The target is a plastocyanin/azurin family copper-binding protein from Hyphomicrobium.

Target sequence: MPKIKLSVVLVGLLQFALTAPTSAGEIARVTINQLAFSPSDIEAKVGDTVEWINGDFIDHTATAKTGEWDVTIVAGHSAQLRLTRAGSFSYFCRVHPNMTGTINVVAN

Starting nanobody, numbered sequentially along the chain: QVQLQESGGGSVQAGGSLKLSCAASGRLSSTYDMGWFRQAPGQDREFVATIYWSGNTYYADSVKGRFTISRDNAKNTGYLQMNSLKPEDTAVYYCAAAQVLSGSTVRFLHYWGQGTQVTVSS

A model of the two together, with the target as the first chain:
Amino acid sequence: MPKIKLSVVLVGLLQFALTAPTSAGEIARVTINQLAFSPSDIEAKVGDTVEWINGDFIDHTATAKTGEWDVTIVAGHSAQLRLTRAGSFSYFCRVHPNMTGTINVVAN
Amino acid sequence: QVQLQESGGGSVQAGGSLKLSCAASGRLSSTYDMGWFRQAPGQDREFVATIYWSGNTYYADSVKGRFTISRDNAKNTGYLQMNSLKPEDTAVYYCAAAQVLSGSTVRFLHYWGQGTQVTVSS
Repeated sequence: MPKIKLSVVLVGLLQFALTAPTSAGEIARVTINQLAFSPSDIEAKVGDTVEWINGDFIDHTATAKTGEWDVTIVAGHSAQLRLTRAGSFSYFCRVHPNMTGTINVVAN
Repeated sequence: QVQLQESGGGSVQAGGSLKLSCAASGRLSSTYDMGWFRQAPGQDREFVATIYWSGNTYYADSVKGRFTISRDNAKNTGYLQMNSLKPEDTAVYYCAAAQVLSGSTVRFLHYWGQGTQVTVSS
């Protein structure tokens, strides 16, 4: 049996088939309207993206309480954060500290 | 569709006051927020103030302490009281409204008035 079939197929084709899909993460959408994140609590997986869509007339942030991330969402625009680590992350708007949410990120 | 009609613009001397009104009409099917923007000649439109349905307010730094936004939700009318006016406040003032429609897809609906001229002479 040719050694090429074992080496080339496993390295080339299995890596094509097995390593090419970094799992396309899902997009979890959170809207910002009337000084609130909706939904305020979401569940996601490592590799997912959170998209905040700001429907207010002023800028907001989504700022993790523990400092892992701080995302500015310009008025009338959206912003994204790729989730790279499992955990439960409470966050808030720096301008409006009572504007809060939670992202629960589970491992794959 | 929502329509916004501004009124109360005009000319005043520096230090004077004006009160703008914005009457909202049409299909206001949920809670909505109101805002005021302005555009001076040769400049981009800039944020002035917003009032949420809840009554919370926010102001641009350039008008804070001089301008007051308010609303009467029963009349679907917003107001901008402008005191201690300066020549730099000269602009066309636009009323805006924002509401969200929830469903399988969230949609933000932003509406704009045609504007009212405010002119402040030195």

Every structure and binding effect described here was computed, and none was measured.

## Candidate 1: Y52N/Y58T/A97F

Y52N/Y58T/A97F was predicted to bind more weakly than the starting design, which remained the incumbent. In the binder's CDR2, Y52 had rested against target Q34, L35 and D56, hydrogen bonding to D56, while Y58 covered target I58 and H96. Binder A97 had only grazed target F57. The candidate had no reliable pose, plausibly in part because two broad rings were gone.

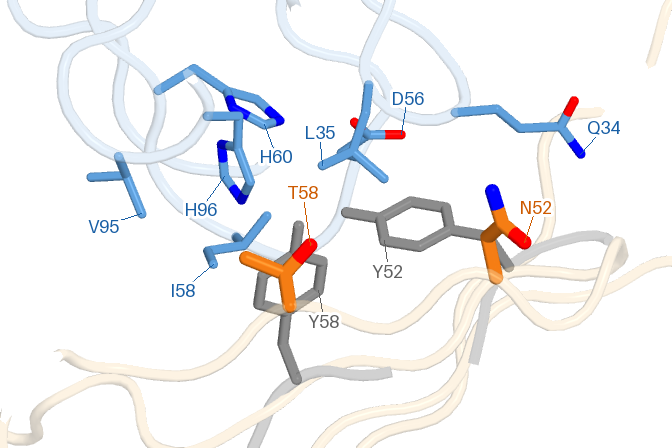
Y52N and Y58T near target Q34, L35, D56, I58 and H96, with old side chains gray, new ones orange and target residues blue. These views use one predicted model apiece and draw its polar contacts as dashes; only those that persist from model to model count as bonds in the text.

## Candidate 2: D33E/Y52D/V100Y

D33E/Y52D/V100Y scored below the incumbent and could not be placed with confidence. Binder D33 already sat near target D56, a like charge. Glutamate kept that charge and Y52D added another in place of a packing ring, so repulsion may have contributed. V100Y also enlarged a side chain that had touched target N33.

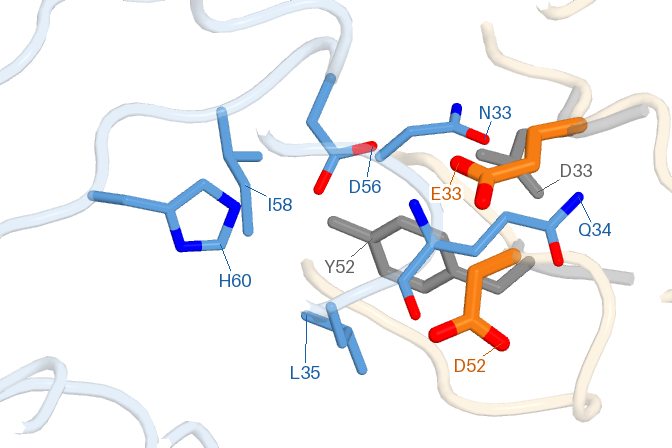
D33E and Y52D, laid onto the incumbent's pose, near target N33, Q34, L35 and D56.

## Candidate 3: G35L/V106S

G35L/V106S brought a predicted loss, with no dependable pose. Binder G35 had lain just within reach of target F57, where leucine may not fit. Binder V106 had leaned on target T31, and serine offers less nonpolar surface. Either change could have been responsible.

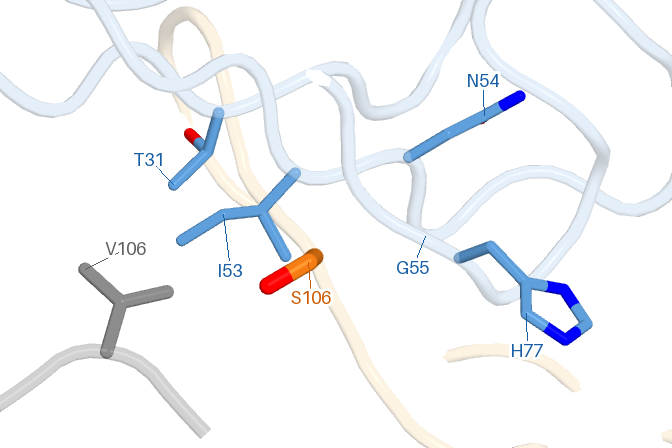
V106S, laid onto the incumbent's pose, near target T31 and I53.

## Candidate 4: A97V

A97V was predicted to bind more tightly and became the incumbent. Alanine and valine at this CDR3 position both merely brushed target F57, so the contacts did not explain the gain.

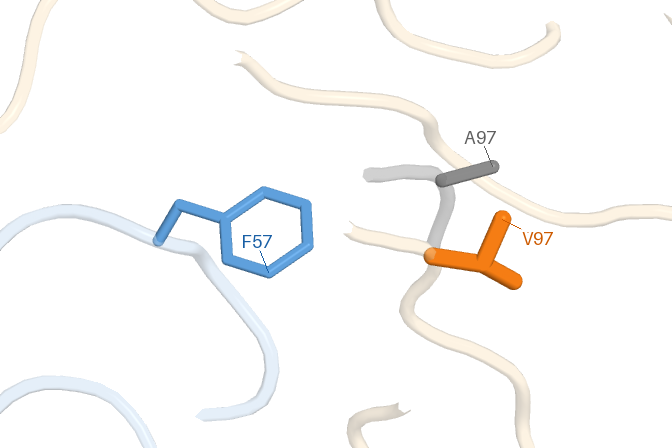
A97V beside target F57.

## Candidate 5: D33I/V100E/H110Y

D33I/V100E/H110Y scored about level with the incumbent and was not kept. Binder I33 replaced the like-charge pairing with packing against target D56 and F57, while E100 grazed target T31. Binder Y110 kept histidine's contact with target F57, reached G76 and hydrogen bonded to the N54 backbone. Further contacts formed elsewhere, yet the added contacts brought no predicted advantage.

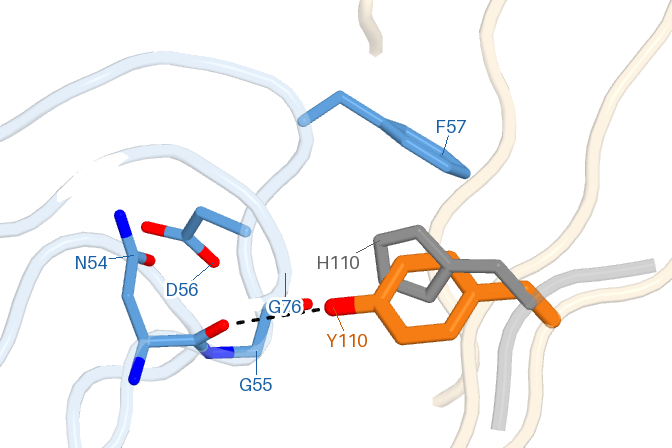
H110Y near target N54, F57 and G76.

## Candidate 6: D33E/G35L/S54P

D33E/G35L/S54P was predicted to diminish binding sharply, and no trustworthy pose emerged. It retained the negative charge near target D56 and again put leucine near target F57. Binder S54 had made no lasting contact, although proline there could have distorted CDR2.

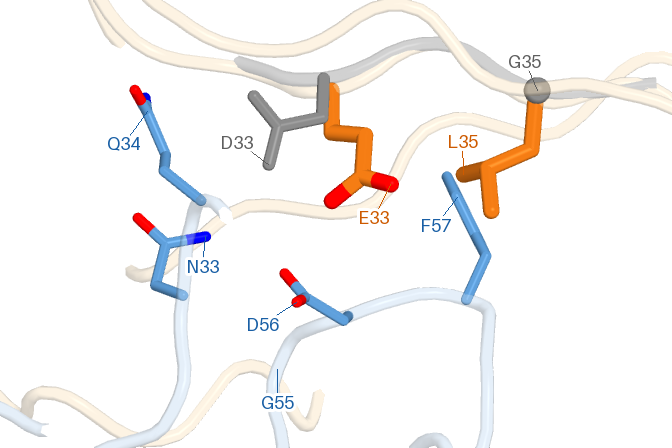
D33E and G35L, laid onto the incumbent's pose, near target D56 and F57.

## Candidate 7: A98L/F108N

A98L/F108N scored far below the incumbent, with its placement uncertain. Binder A98 had sat against target F57, and F108 had spread across target T31, N33, I53 and G55. Leucine may have crowded the first site, while a small polar asparagine probably could not cover the second.

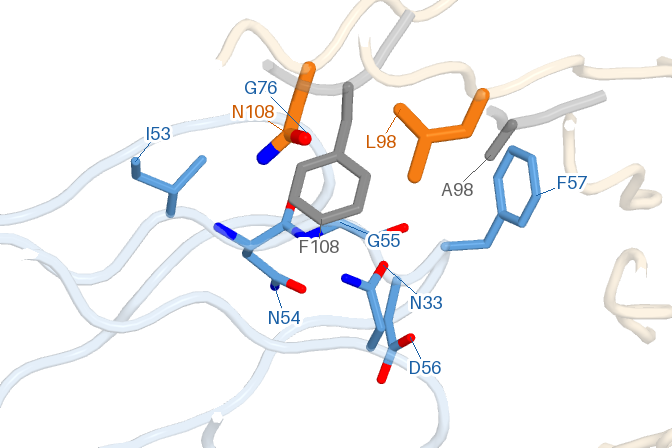
F108N and A98L near target N33, I53, G55 and F57.

## Candidate 8: T105Q

T105Q left predicted binding essentially unchanged, and the incumbent stayed. Neither threonine nor glutamine held a steady contact with the target, consistent with a neutral exchange of polar side chains.

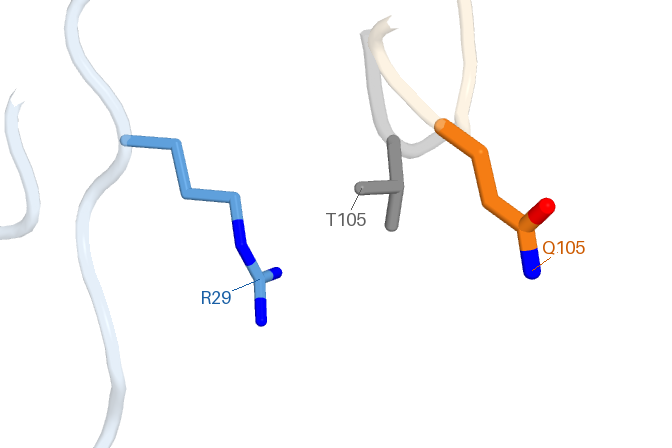
T105Q near target R29.

## Candidate 9: V100F/F108Y

With V100F/F108Y, the modelled interface deteriorated. Binder F100 reached target T31 and N33, whereas the incumbent's valine had no stable partner. Binder Y108, however, kept only target G55, giving up phenylalanine's contacts with T31, N33 and I53. In this setting, the new packing apparently did not repay what was lost.

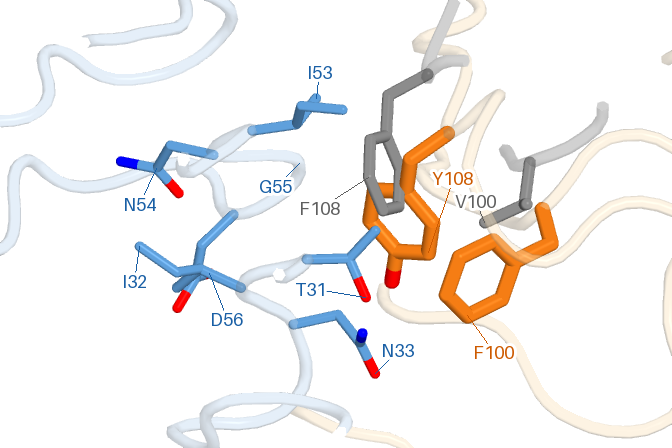
F108Y and V100F near target T31, N33, I53 and G55.

## Candidate 10: T50M

T50M alone produced a large predicted loss and left no convincing pose. Binder T50 had been one of several residues surrounding target F57, including framework F37 and F47. Methionine is hydrophobic but considerably longer, and it probably took space that the target's ring needed.

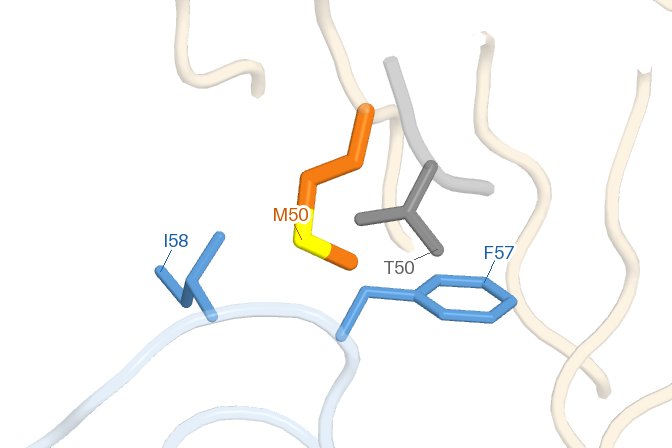
T50M beside target F57 and I58.

## Candidate 11: D33W/Y52H/Y58S

D33W/Y52H/Y58S was predicted to bind far more weakly and could not be positioned reliably. It removed the binder tyrosines that had met target Q34, L35, D56 and I58. Tryptophan eliminated the like charge near target D56, but its bulk or the loss of those tyrosines may have outweighed any relief.

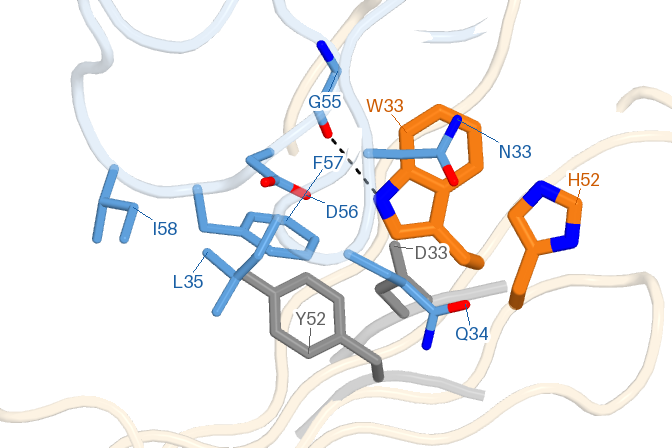
D33W and Y52H near target Q34, L35, D56 and F57.

## Candidate 12: M34Y/T105K

M34Y/T105K scored about the same as the incumbent and was set aside. Binder position 34 only skimmed target F57 with either side chain, and lysine at 105, like threonine, found no consistent partner.

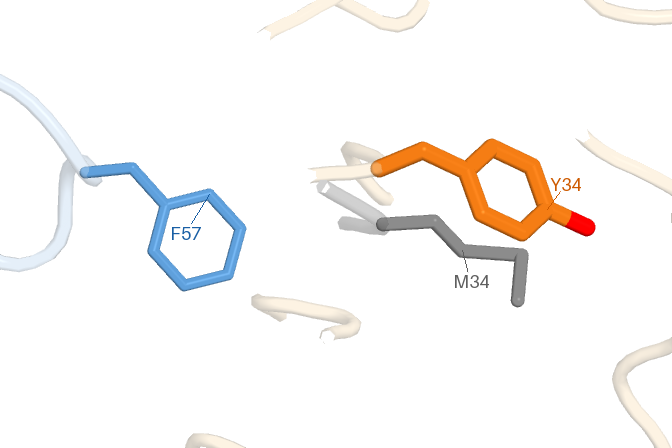
M34Y near target F57.

## Candidate 13: V106P/H110F

V106P/H110F was predicted to boost binding, and both changes were carried forward. Binder P106 settled against target T31, which valine had by then only grazed. Binder F110 extended histidine's contact with target F57 to G55 and G76; glycines leave backbone exposed, which can suit a flat nonpolar ring.

Elsewhere, binder Y58 gained packing with target L35 and H96 and a hydrogen bond to H96. Binder D33 was no longer close to target D56, and binder T50 lost touch with target F57. The gain may therefore have reflected a wider adjustment.

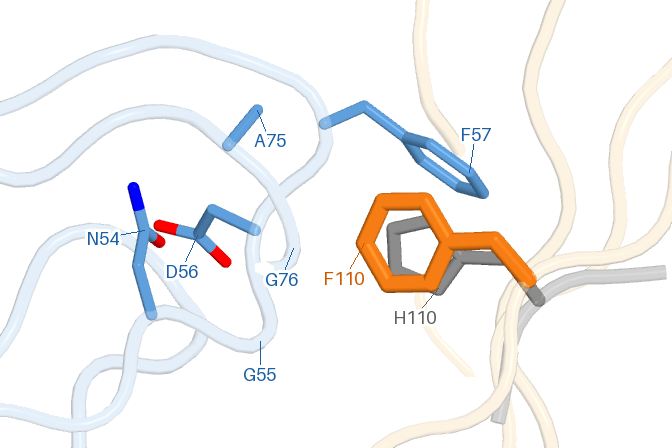
H110F near target G55, F57, A75 and G76.

## Candidate 14: D33N/N56S

The modelled interface improved with D33N/N56S, making it the incumbent. Binder residue 33 hydrogen bonded to target N33 both before and after, but now without a charge. Binder S56 packed against target Q34 and hydrogen bonded to it, where asparagine had hardly made contact. The shorter serine may have fitted better, though neither change was tested alone.

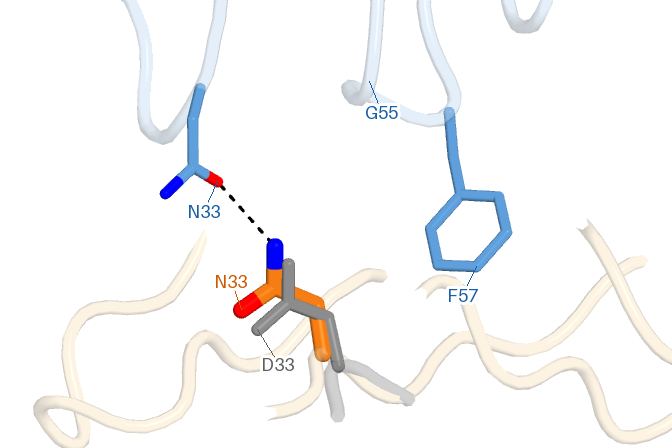
Binder D33N near target N33, G55 and F57.

## Candidate 15: Y58F/F110L

Y58F/F110L gave a steep predicted loss, with no credible pose. Y58F removed the hydroxyl, presumably the group that had bonded to target H96. F110L removed a ring that had lain across target G55, F57, A75 and G76. Both changes look conservative, but each took away a feature in use, and their effects could not be separated.

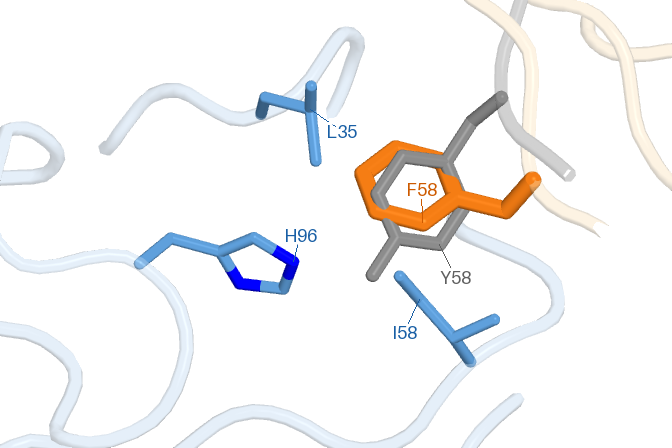
Y58F near target L35, I58 and H96.

## Candidate 16: V100F/F108Y/L109E

V100F/F108Y/L109E scored above the incumbent and replaced it. Binder Y108 lay against target I53, N54 and G55, where phenylalanine had met T31 and G55. Binder F100 just brushed target T31, and position 109 had no steady contact before or after. Binder T50 regained target F57 and P106 moved from target T31 to R29, while Y52 lost target L35 and T105 lost target R29.

V100F/F108Y had been a predicted loss in candidate 9. The reversal could have come from L109E, from the changes adopted in between, or from both.

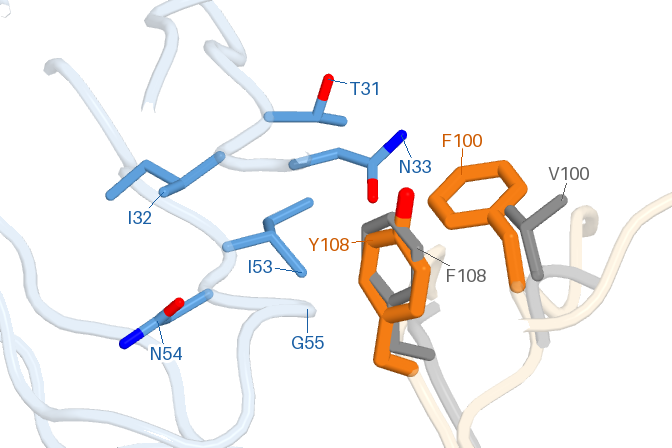
F108Y and V100F near target T31, I53, N54 and G55.

## Candidate 17: V97F/P106I

V97F/P106I was predicted to bind much more weakly, so the incumbent stood. Binder I106 added target T31 and I53 to proline's contact with R29, and F97, like valine, scarcely touched target F57. Binder F100 and Y108 gained contacts, while F110 lost target G55 and A75. These shifts did not readily explain so large a loss, though a bulky residue 97 or the removal of proline may have unsettled CDR3.

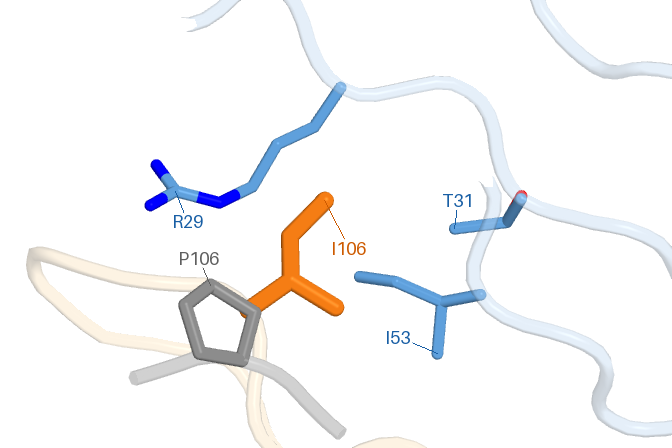
P106I near target R29, T31 and I53.

## The final design and what the target favored

Candidate 16 was the best overall: QVQLQESGGGSVQAGGSLKLSCAASGRLSSTYNMGWFRQAPGQDREFVATIYWSGSTYYADSVKGRFTISRDNAKNTGYLQMNSLKPEDTAVYYCAVAQFLSGSTPRYEFYWGQGTQVTVSS

It carried D33N/N56S/A97V/V100F/V106P/F108Y/L109E/H110F, had a confidently modelled interface and was predicted to bind far more tightly than the starting nanobody.

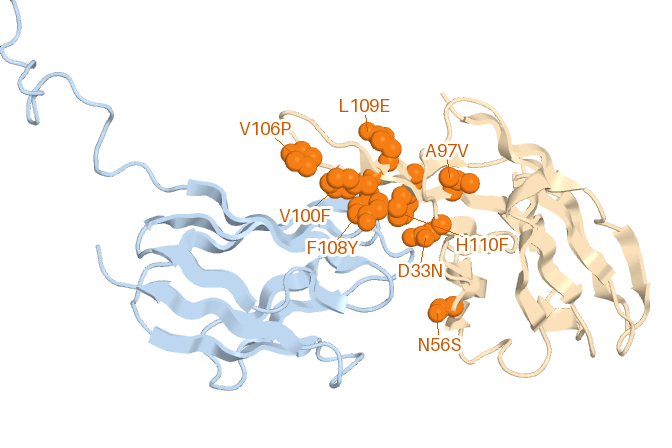
The final complex, with the target pale blue, the binder pale orange and side chains that differ from the start as orange spheres.

The predictions favored a binder that enclosed target F57 with aromatic rings at F37, F47 and F110 and small side chains at T50, A96 and A98. They also favored tyrosines at binder 52 and 58, which combined packing with hydrogen bonds to target D56 and H96. Neutral polar residues supplied further bonds, from binder N33 to target N33 and from binder S54 and S56 to target Q34. In CDR3, the preferred combination was valine at 97, proline at 106 and an aromatic ring at 108 over target I53 and G55, with the choice of phenylalanine or tyrosine depending on context.

The predictions argued against added bulk near target F57, most directly methionine at binder 50. Leucine at 35 or 98, phenylalanine at 97, replacement of Y52 or Y58, and nonaromatic residues at 108 or 110 also appeared only in predicted losses, though always alongside other changes.